# Shaping an antibody against a cyanobacterial aspartyl protease

Our target is an aspartyl protease from Cyanobacteriota: MINGYFGSEGELFFEIDLIAADGSIITVDALLDTGFTDWLAMNIQDAESLNWSFEGEREMKTARGTANFNLYRGSISFEGEPLNIPVLVGEDISEILIGLPWLERWRLVVDKPANLLTLGS

We start from this antibody Fv, numbered sequentially along its heavy (H:) and light (L:) chains: VH: QVQLVQSGAEVKKPGASVKVSCKAFGYTFNNYAIHWVRQAPGQGLEWVGWIHMLLIQIRYAQKFQGRVTMTRDTSISTAYMELSRLRSDDTAVYYCARGPQNNPRIAGSWGQGTMVTVSS VL: DIQMTQSPSSVSASVGDRVTIACQASQYINNYVNWYQQRPGKAPQLLIYAASSLQSGVPSRFSGSGSGTDFTLTINSLQPEDFATYYCQQAFNSPSTFGGGTKLEIK

Structure prediction before any mutation:
């Protein structure tokens, strides 16, 4: 279980570990977005810096209609568990996003009045 | 051993800009974030922000938004902090710091500090 | 922003004394507190992280405790090199914030 923090506008941020292609652990600041339906999204510069492999394009439904995203294969480590996951990659993504698949595995607690934000088992 | 070596002291006039460098030794530069922290004479420590050395993530304290720019040059293992529109109350020692492990929130290793003096 | 209230602001003590420095967060921060020592003219040095974990190379006379909002740094059997200024820091959220410092002086 990890503690997150609230951004200035109430965003849900967590420090998570990415596993670069060379096996390096890269700790990053991730924005949890409950409207995001995939594991991970990031800027193309970040995916390339991690040397993750391009796997193709995917069509996705968004609030503004249908969009195409580049799909990469990436890796995370959470609570000592390494996972290989699909990663959505784009040029216009300014944050590292984590989405609903995290909540299928780990419990999210959001209590803004108590300033409590946690993710994990 | 982890070592952070900063550029030398600077004297600036109000309205000018300053750019402080922080060169890293003894670890894999790209895998960590660098914090910038300042200390006015006789005062406590104030966090300015942090920058990831591999990824595009940057965070600034709200007080410095619009005046601070943090950059890096991974080819020479160097982080930079530039502060613009300097005021006399920006006079401080500016430190860079790196965590002891892959944890950007812990400032385990510190540079020697760079005195920036802003005076008319 | 999370405010860190550190007390006392200064303390006079003798070699061999036990000193306790307190730090209170304005809101819950779990155990995300670090403690730093700063000698005059020097950069800060990390003593304690995660409220109670001793940084490598730090003497065992230093200890940290606390969780939630109330934290303490304890120095047992003060040595001459321990006379310095001490800062707590919350590492729970951005911006990371420091306590106002505690100057420990020789009596």
């Amino acid at each position: 279980m990890i503690n997150g923090y609230f951004g200035s506008e109430g965003e849900l941020f967590f420090e998570i570990d990415l596993i670069a292609a060379d096996g390096s652990i890269i700790t990053v600041d991730a924005l949890l977005d409950t409207g995001f339906t995939d594991w991970l999204a990031m800027n193309i510069q970040d995916a390339e810096s991690l040397n993750w492999s391009f796997e193709g394009e995917r069509e996705m439904k968004t609030a503004r209609g249908t969009a195409n995203f580049n799909l990469y294969r990436g890796s995370i480590s959470f609570e000592g568990e390494p996972l290989n996951i699909p990663v959505l990659v784009g040029e216009d993504i300014s944050e590292i996003l984590i989405g609903l698949p995290w909540l299928e595995r780990w419990r999210l607690v959001v209590d803004k009045p108590a300033n409590l934000l946690t993710l994990g088992s | 051993q982890v070592q952070l070596v900063q550029s030398g002291a600077e004297v600036k006039k109000p309205g000018a800009s300053v750019k402080v460098s922080c060169k890293a030794f003894g670890y894999t530069f790209n895998n960590y974030a660098i914090h910038w922290v300042r200390q006015a004479p006789g005062q406590g420590l104030e966090w300015v922000g942090w920058i990831h050395m591999l990824l595009i993530q940057i965070r600034y304290a709200q007080k410095f938004q619009g005046r601070v720019t943090m950059t890096r040059d991974t080819s020479i293992s160097t982080a930079y902090m530039e502060l613009s529109r300097l005021r006399s109350d920006d006079t401080a020692v500016y430190y860079c710091a790196r965590g002891p492990q892959n944890n950007p929130r812990i400032a385990g290793s510190w540079g020697q500090g760079t005195m920036v003096t802003v005076s008319s | 922003d999370i405010q860190m209230t550190q007390s006392p602001s200064s303390v006079s003590a003798s070699v061999g004394d036990r000193v306790t420095i307190a730090c209170q967060a304005s809101q819950y921060i779990n155990n995300y507190v670090n403690w730093y020592q700063q000698r005059p003219g020097k950069a800060p040095q990390l003593l304690i992280y995660a409220a109670s974990s001793l940084q490598s190379g730090v003497p065992s006379r230093f200890s940290g405790s606390g969780s939630g909002t109330d934290f303490t740094l304890t120095i047992n059997s003060l040595q001459p090199e321990d006379f310095a200024t001490y800062y707590c820091q919350q590492a729970f959220n951005s911006p990371s914030t420091f306590g106002g410092g505690t100057k420990l002086e020789i009596k």

Every structure and outcome here is a computed prediction, untested by experiment.

## Around the binding loops

We begin with three mutations: H:tryptophan 50 to histidine, H:arginine 105 to tyrosine and L:serine 94 to leucine. The parent, meaning our best design so far, has no reliable placement on the target, so their original contacts are unknown. This variant is predicted to bind less tightly. It too lacks a dependable pose, leaving the loss unexplained.

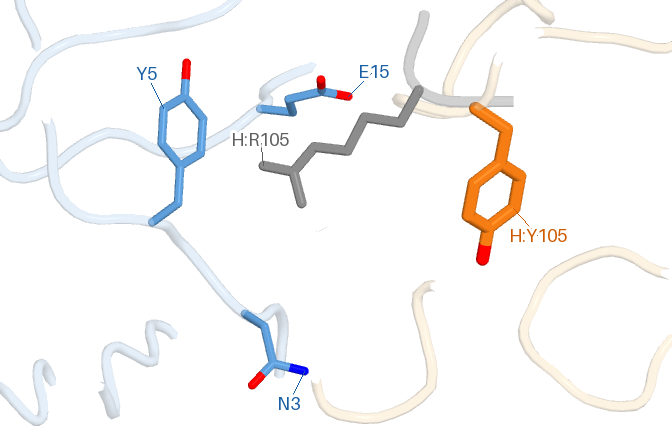
H:arginine 105 (gray) to tyrosine (orange), with target Asn3, Tyr5 and Glu15 in blue. Each close-up shows one of several predicted models, with close polar atoms joined by dashes; only those that persist from model to model count as bonds in the text.

Next comes H:histidine 52 to tyrosine. This binder is a weaker predicted hit than the parent, again with no trustworthy contacts to interpret.

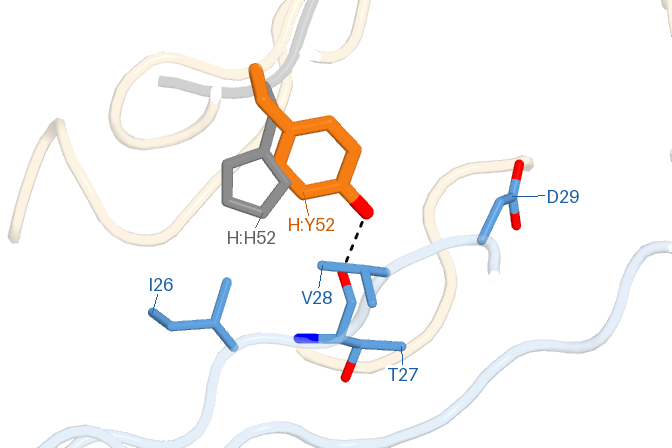
H:histidine 52 to tyrosine, with target Ile26 through Asp29.

Now take H:leucine 55 to lysine. Once it is in the sequence, expected affinity is lower. A charge may be unwelcome here, but the placement remains uncertain.

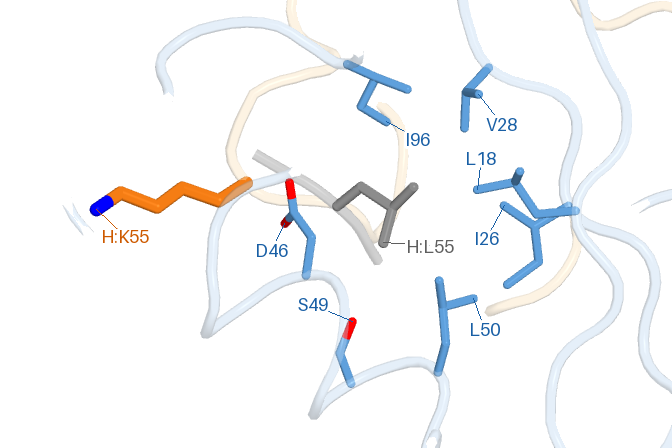
H:leucine 55 to lysine, with target Ile26, Asp46 and Leu50.

## The third light-chain loop

With L:asparagine 93 to serine introduced, computed affinity holds about steady. The pose is still unresolved, and we keep the starting sequence.

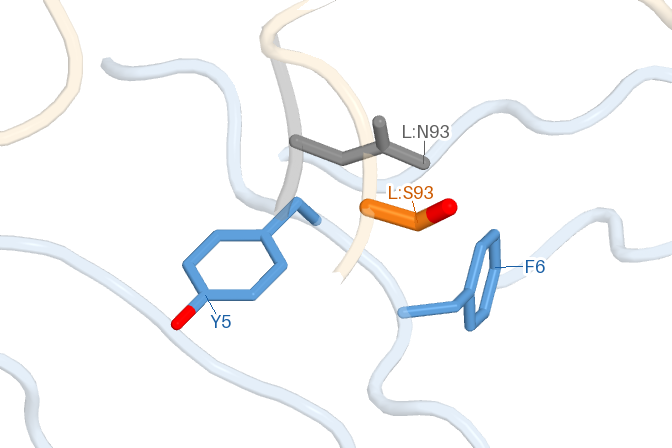
L:asparagine 93 to serine, with target Tyr5 and Phe6.

Two residues along is L:proline 95 to tryptophan. Modelled against the target, this variant shows a large gain in affinity and becomes the parent. We now have a credible pose, with L:Trp95 resting against target Tyr5. The broad aromatic ring probably supplies an anchor, though removing proline may also let the loop rearrange.

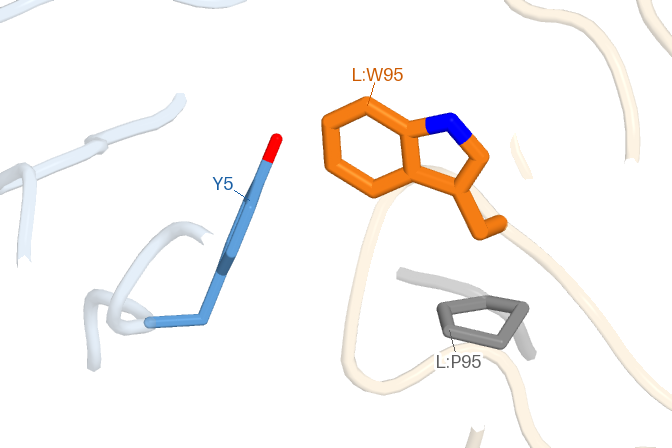
L:proline 95 to tryptophan, with target Tyr5.

## The second and third heavy-chain loops

The next design combines H:leucine 55 to phenylalanine, H:isoleucine 56 to valine and H:arginine 59 to tyrosine. In the parent, the leucine nestles against target Ile26, Asp46 and Leu50. The isoleucine meets target Asn43, Gln45 and Asp46, and the arginine forms salt bridges with target Asp29 and Glu95. After these mutations, the binder shows a large loss in predicted affinity, and its placement becomes unreliable. Lost charge pairing is plausible, but we cannot separate the three effects.

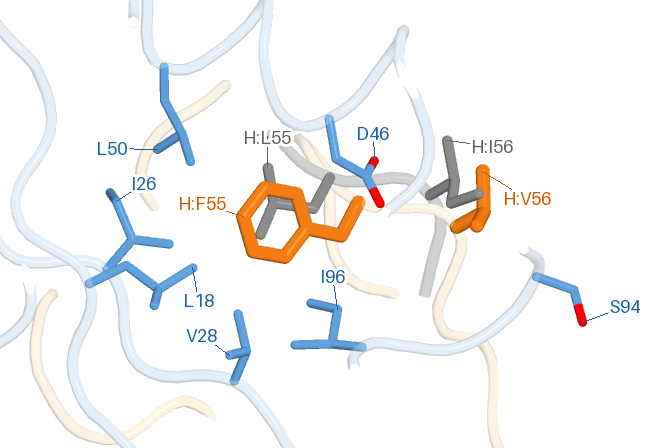
H:leucine 55 to phenylalanine and H:isoleucine 56 to valine, with target Ile26, Asp46 and Leu50.

What about H:asparagine 102 to serine? The asparagine only grazes target Ile25 and Thr27. Taken alone, this mutation is predicted to leave binding about as tight as the parent's. Serine still brushes Thr27, while H:Gln101 gains a hydrogen bond to the target's Ile25 backbone. It looks like an even trade, and the parent stays.

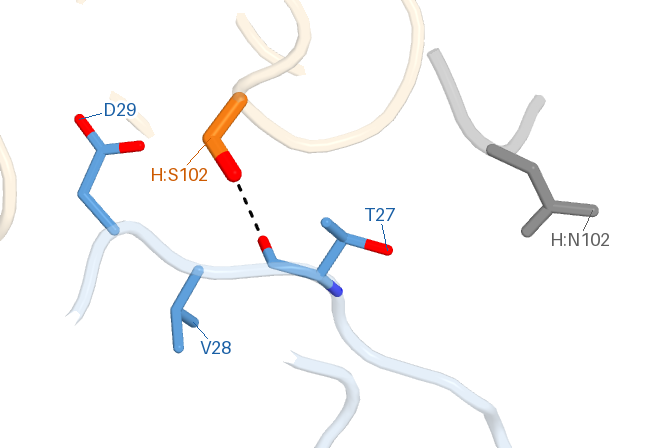
H:asparagine 102 to serine, the old binder overlaid on the new pose, with target Thr27, Val28 and Asp29.

Now consider H:arginine 59 to leucine, changing just the partner of target Asp29 and Glu95. This binder is a far weaker predicted hit, with no settled pose. Neither leucine nor the earlier tyrosine offers those acids a positive charge, which suggests the salt bridges matter.

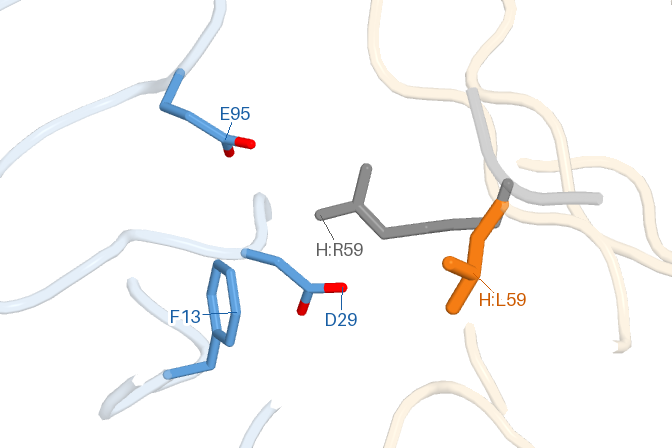
H:arginine 59 to leucine, with target Phe13, Asp29 and Glu95.

Then we have H:isoleucine 56 to lysine, H:glutamine 57 to arginine and L:tyrosine 32 to histidine. The isoleucine lies against target Asn43, Gln45 and Asp46, the glutamine hydrogen-bonds to the target's Asp29 backbone, and the tyrosine touches target Asn3. Once all three are in, expected affinity is far lower. The pose becomes uncertain, obscuring the cause, but extra positive charge near acids is apparently no guarantee.

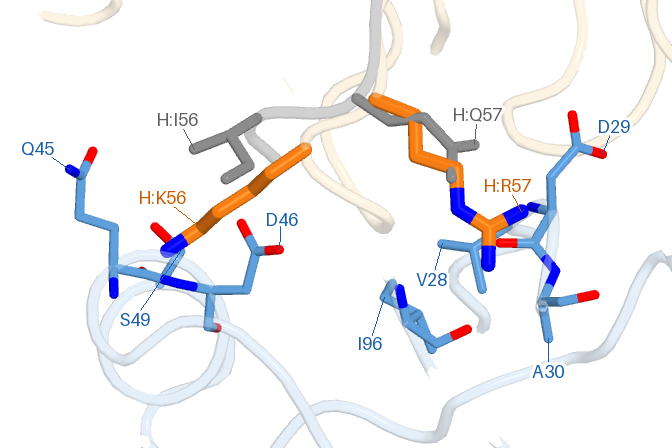
H:isoleucine 56 to lysine and H:glutamine 57 to arginine, overlaid on the parent's pose, with target Asp29, Gln45 and Asp46.

Next is H:isoleucine 56 to threonine. Besides its packing, the isoleucine hydrogen-bonds through its backbone to target Asp46. With threonine introduced, computed affinity rises, and we carry it forward. The backbone bond and packing against Asp46 survive, joined by new hydrogen bonds to target Asn43 and Asp46. Threonine is branched like isoleucine but carries a hydroxyl, which likely suits this polar patch.

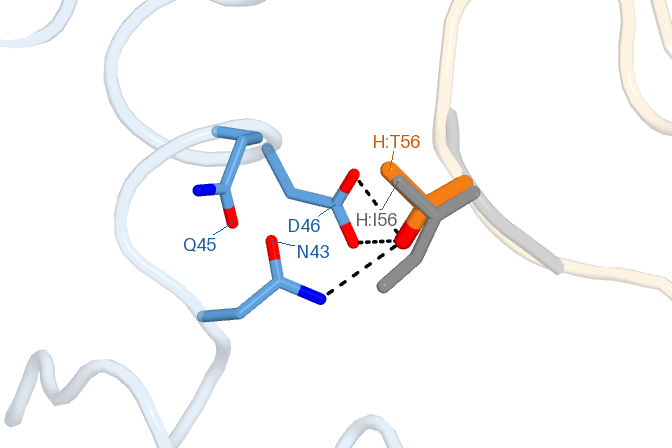
H:isoleucine 56 to threonine, with target Asn43, Gln45 and Asp46.

H:glutamine 101 to arginine changes a residue with no consistent target contact. Modelled against the target, this variant loses affinity. Arginine now reaches target Ile25, a contact that does not itself explain the loss.

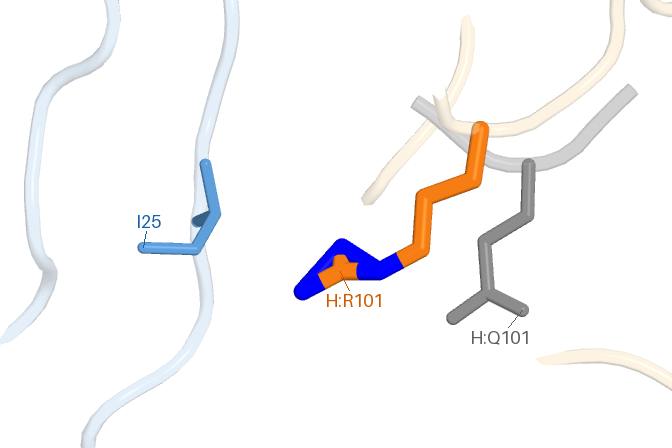
H:glutamine 101 to arginine, with target Ile25.

We return to H:glutamine 57 to arginine, this time alone. The glutamine lies against target Asp29 and bonds to its backbone. After the mutation, predicted affinity falls far below the parent's. Arginine keeps that bond, meets target Val28 and Ile96, and pairs with target Glu95. But notice the neighbours: H:Arg59 loses its bridge to Asp29, and H:His52 its hydrogen bond to the target's Thr27 backbone. The longer, charged side chain probably disrupts more than it adds.

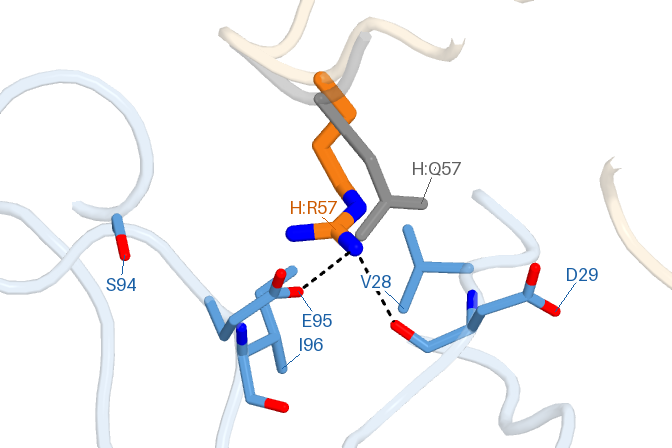
H:glutamine 57 to arginine, with target Val28, Asp29, Glu95 and Ile96.

## Near target Tyr5, Ile26 and Asn3

L:asparagine 93 to tryptophan enlarges a residue that touches target Tyr5. Taken alone, this variant is predicted to bind less tightly than the parent. Tryptophan meets target Tyr5 and Glu15, and other light-chain residues pick up target Gly4, Asn115 and Leu116. However, H:Arg105 loses its salt bridge to target Asp29, and L:Ser94 its hydrogen bond to Tyr5. The bulk seems to shift the interface at their expense.

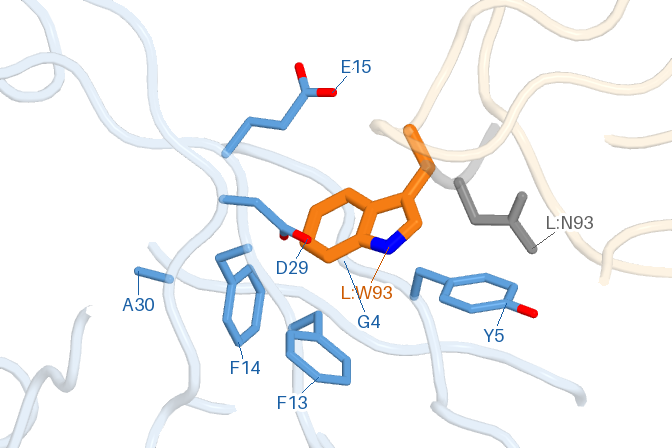
L:asparagine 93 to tryptophan, with target Gly4, Tyr5, Glu15 and Asp29.

H:leucine 54 to glutamine replaces a side chain leaning on target Ile26 and Ser49. This binder is a weaker predicted hit. Glutamine still touches Ile26 and hydrogen-bonds to the Ser49 backbone, but that may not repay the loss of hydrophobic packing.

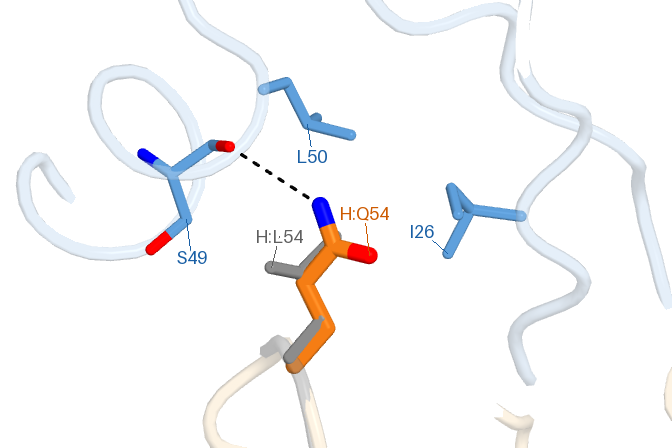
H:leucine 54 to glutamine, with target Ile26, Ser49 and Leu50.

Now we combine L:asparagine 30 to tyrosine, L:serine 53 to threonine and L:asparagine 93 to threonine. L:Asn30 skims target Asn3, L:Ser53 has no lasting contact, and L:Asn93 touches target Tyr5. Once these are in, expected affinity is higher, and all three go forward. L:Tyr30 sits against Asn3, L:Thr93 stays on Tyr5, and L:Thr53 remains unengaged. L:Ser94 adds a backbone hydrogen bond to Tyr5, while H:His52 loses its bond to target Thr27. A snugger light-chain fit may be responsible, though no single mutation can take the credit.

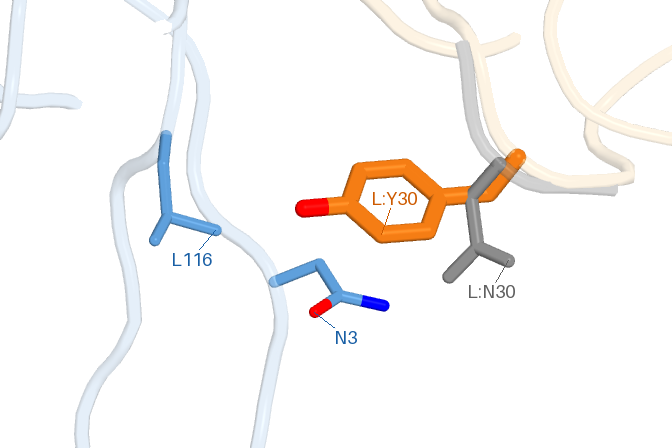
L:asparagine 30 to tyrosine, with target Asn3 and Leu116.

L:tyrosine 32 to lysine replaces a ring that now only brushes target Asn3. With lysine introduced, computed affinity is essentially unchanged, so the parent stays. Lysine finds no regular partner, while L:Gln27 gains a hydrogen bond to target Asn115. The ring probably contributes little in this parent.

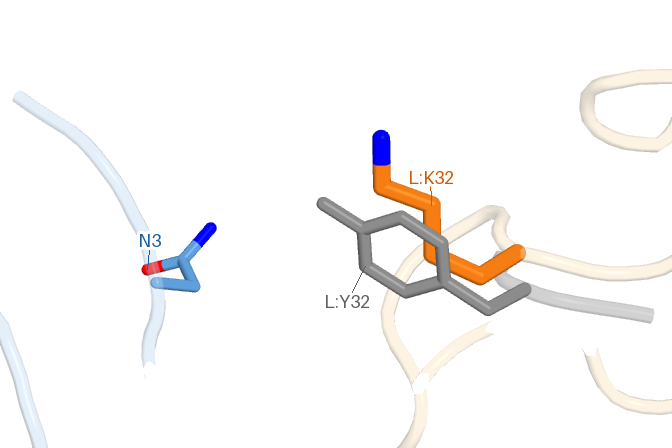
L:tyrosine 32 to lysine, with target Asn3.

## The whole interface

Our best design carries H:Thr56, L:Tyr30, L:Thr53, L:Thr93 and L:Trp95. It has a confidently modelled interface and is predicted to bind far better than the start: VH: QVQLVQSGAEVKKPGASVKVSCKAFGYTFNNYAIHWVRQAPGQGLEWVGWIHMLLTQIRYAQKFQGRVTMTRDTSISTAYMELSRLRSDDTAVYYCARGPQNNPRIAGSWGQGTMVTVSS VL: DIQMTQSPSSVSASVGDRVTIACQASQYIYNYVNWYQQRPGKAPQLLIYAASTLQSGVPSRFSGSGSGTDFTLTINSLQPEDFATYYCQQAFTSWSTFGGGTKLEIK

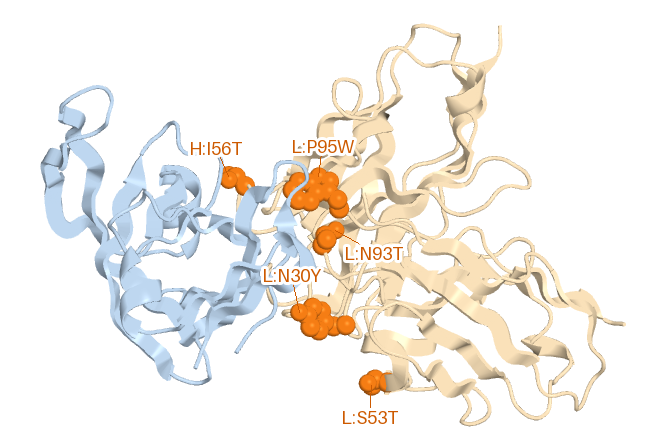
The final complex, with the target pale blue, the binder pale orange and mutated side chains as orange spheres.

So what does this target want? On the light chain, the predictions favor a large aromatic, L:Trp95, against target Tyr5 and Phe13. L:Phe92, L:Thr93 and the hydrogen-bonding L:Ser94 also gather around Tyr5, while L:Tyr30 covers target Asn3.

On the heavy chain, they favor hydrophobic H:Leu54 and H:Leu55 against target Ile26, a small hydroxyl side chain at H:56 for target Asn43 and Asp46, and neutral H:Gln57 at the target's Asp29 backbone. Positive charge belongs at H:Arg59, bridging target Asp29 and Glu95. H:Arg105 pairs with target Glu15 and Asp29, and H:Asn31 bonds to the backbone of target Ile25 and Thr27, though neither is tested alone.

The predictions disfavor removing the charge at H:59, making the two leucines polar, placing arginine at H:57 or H:101, and putting tryptophan at L:93. When a mutation adds a contact, check what its neighbours give up.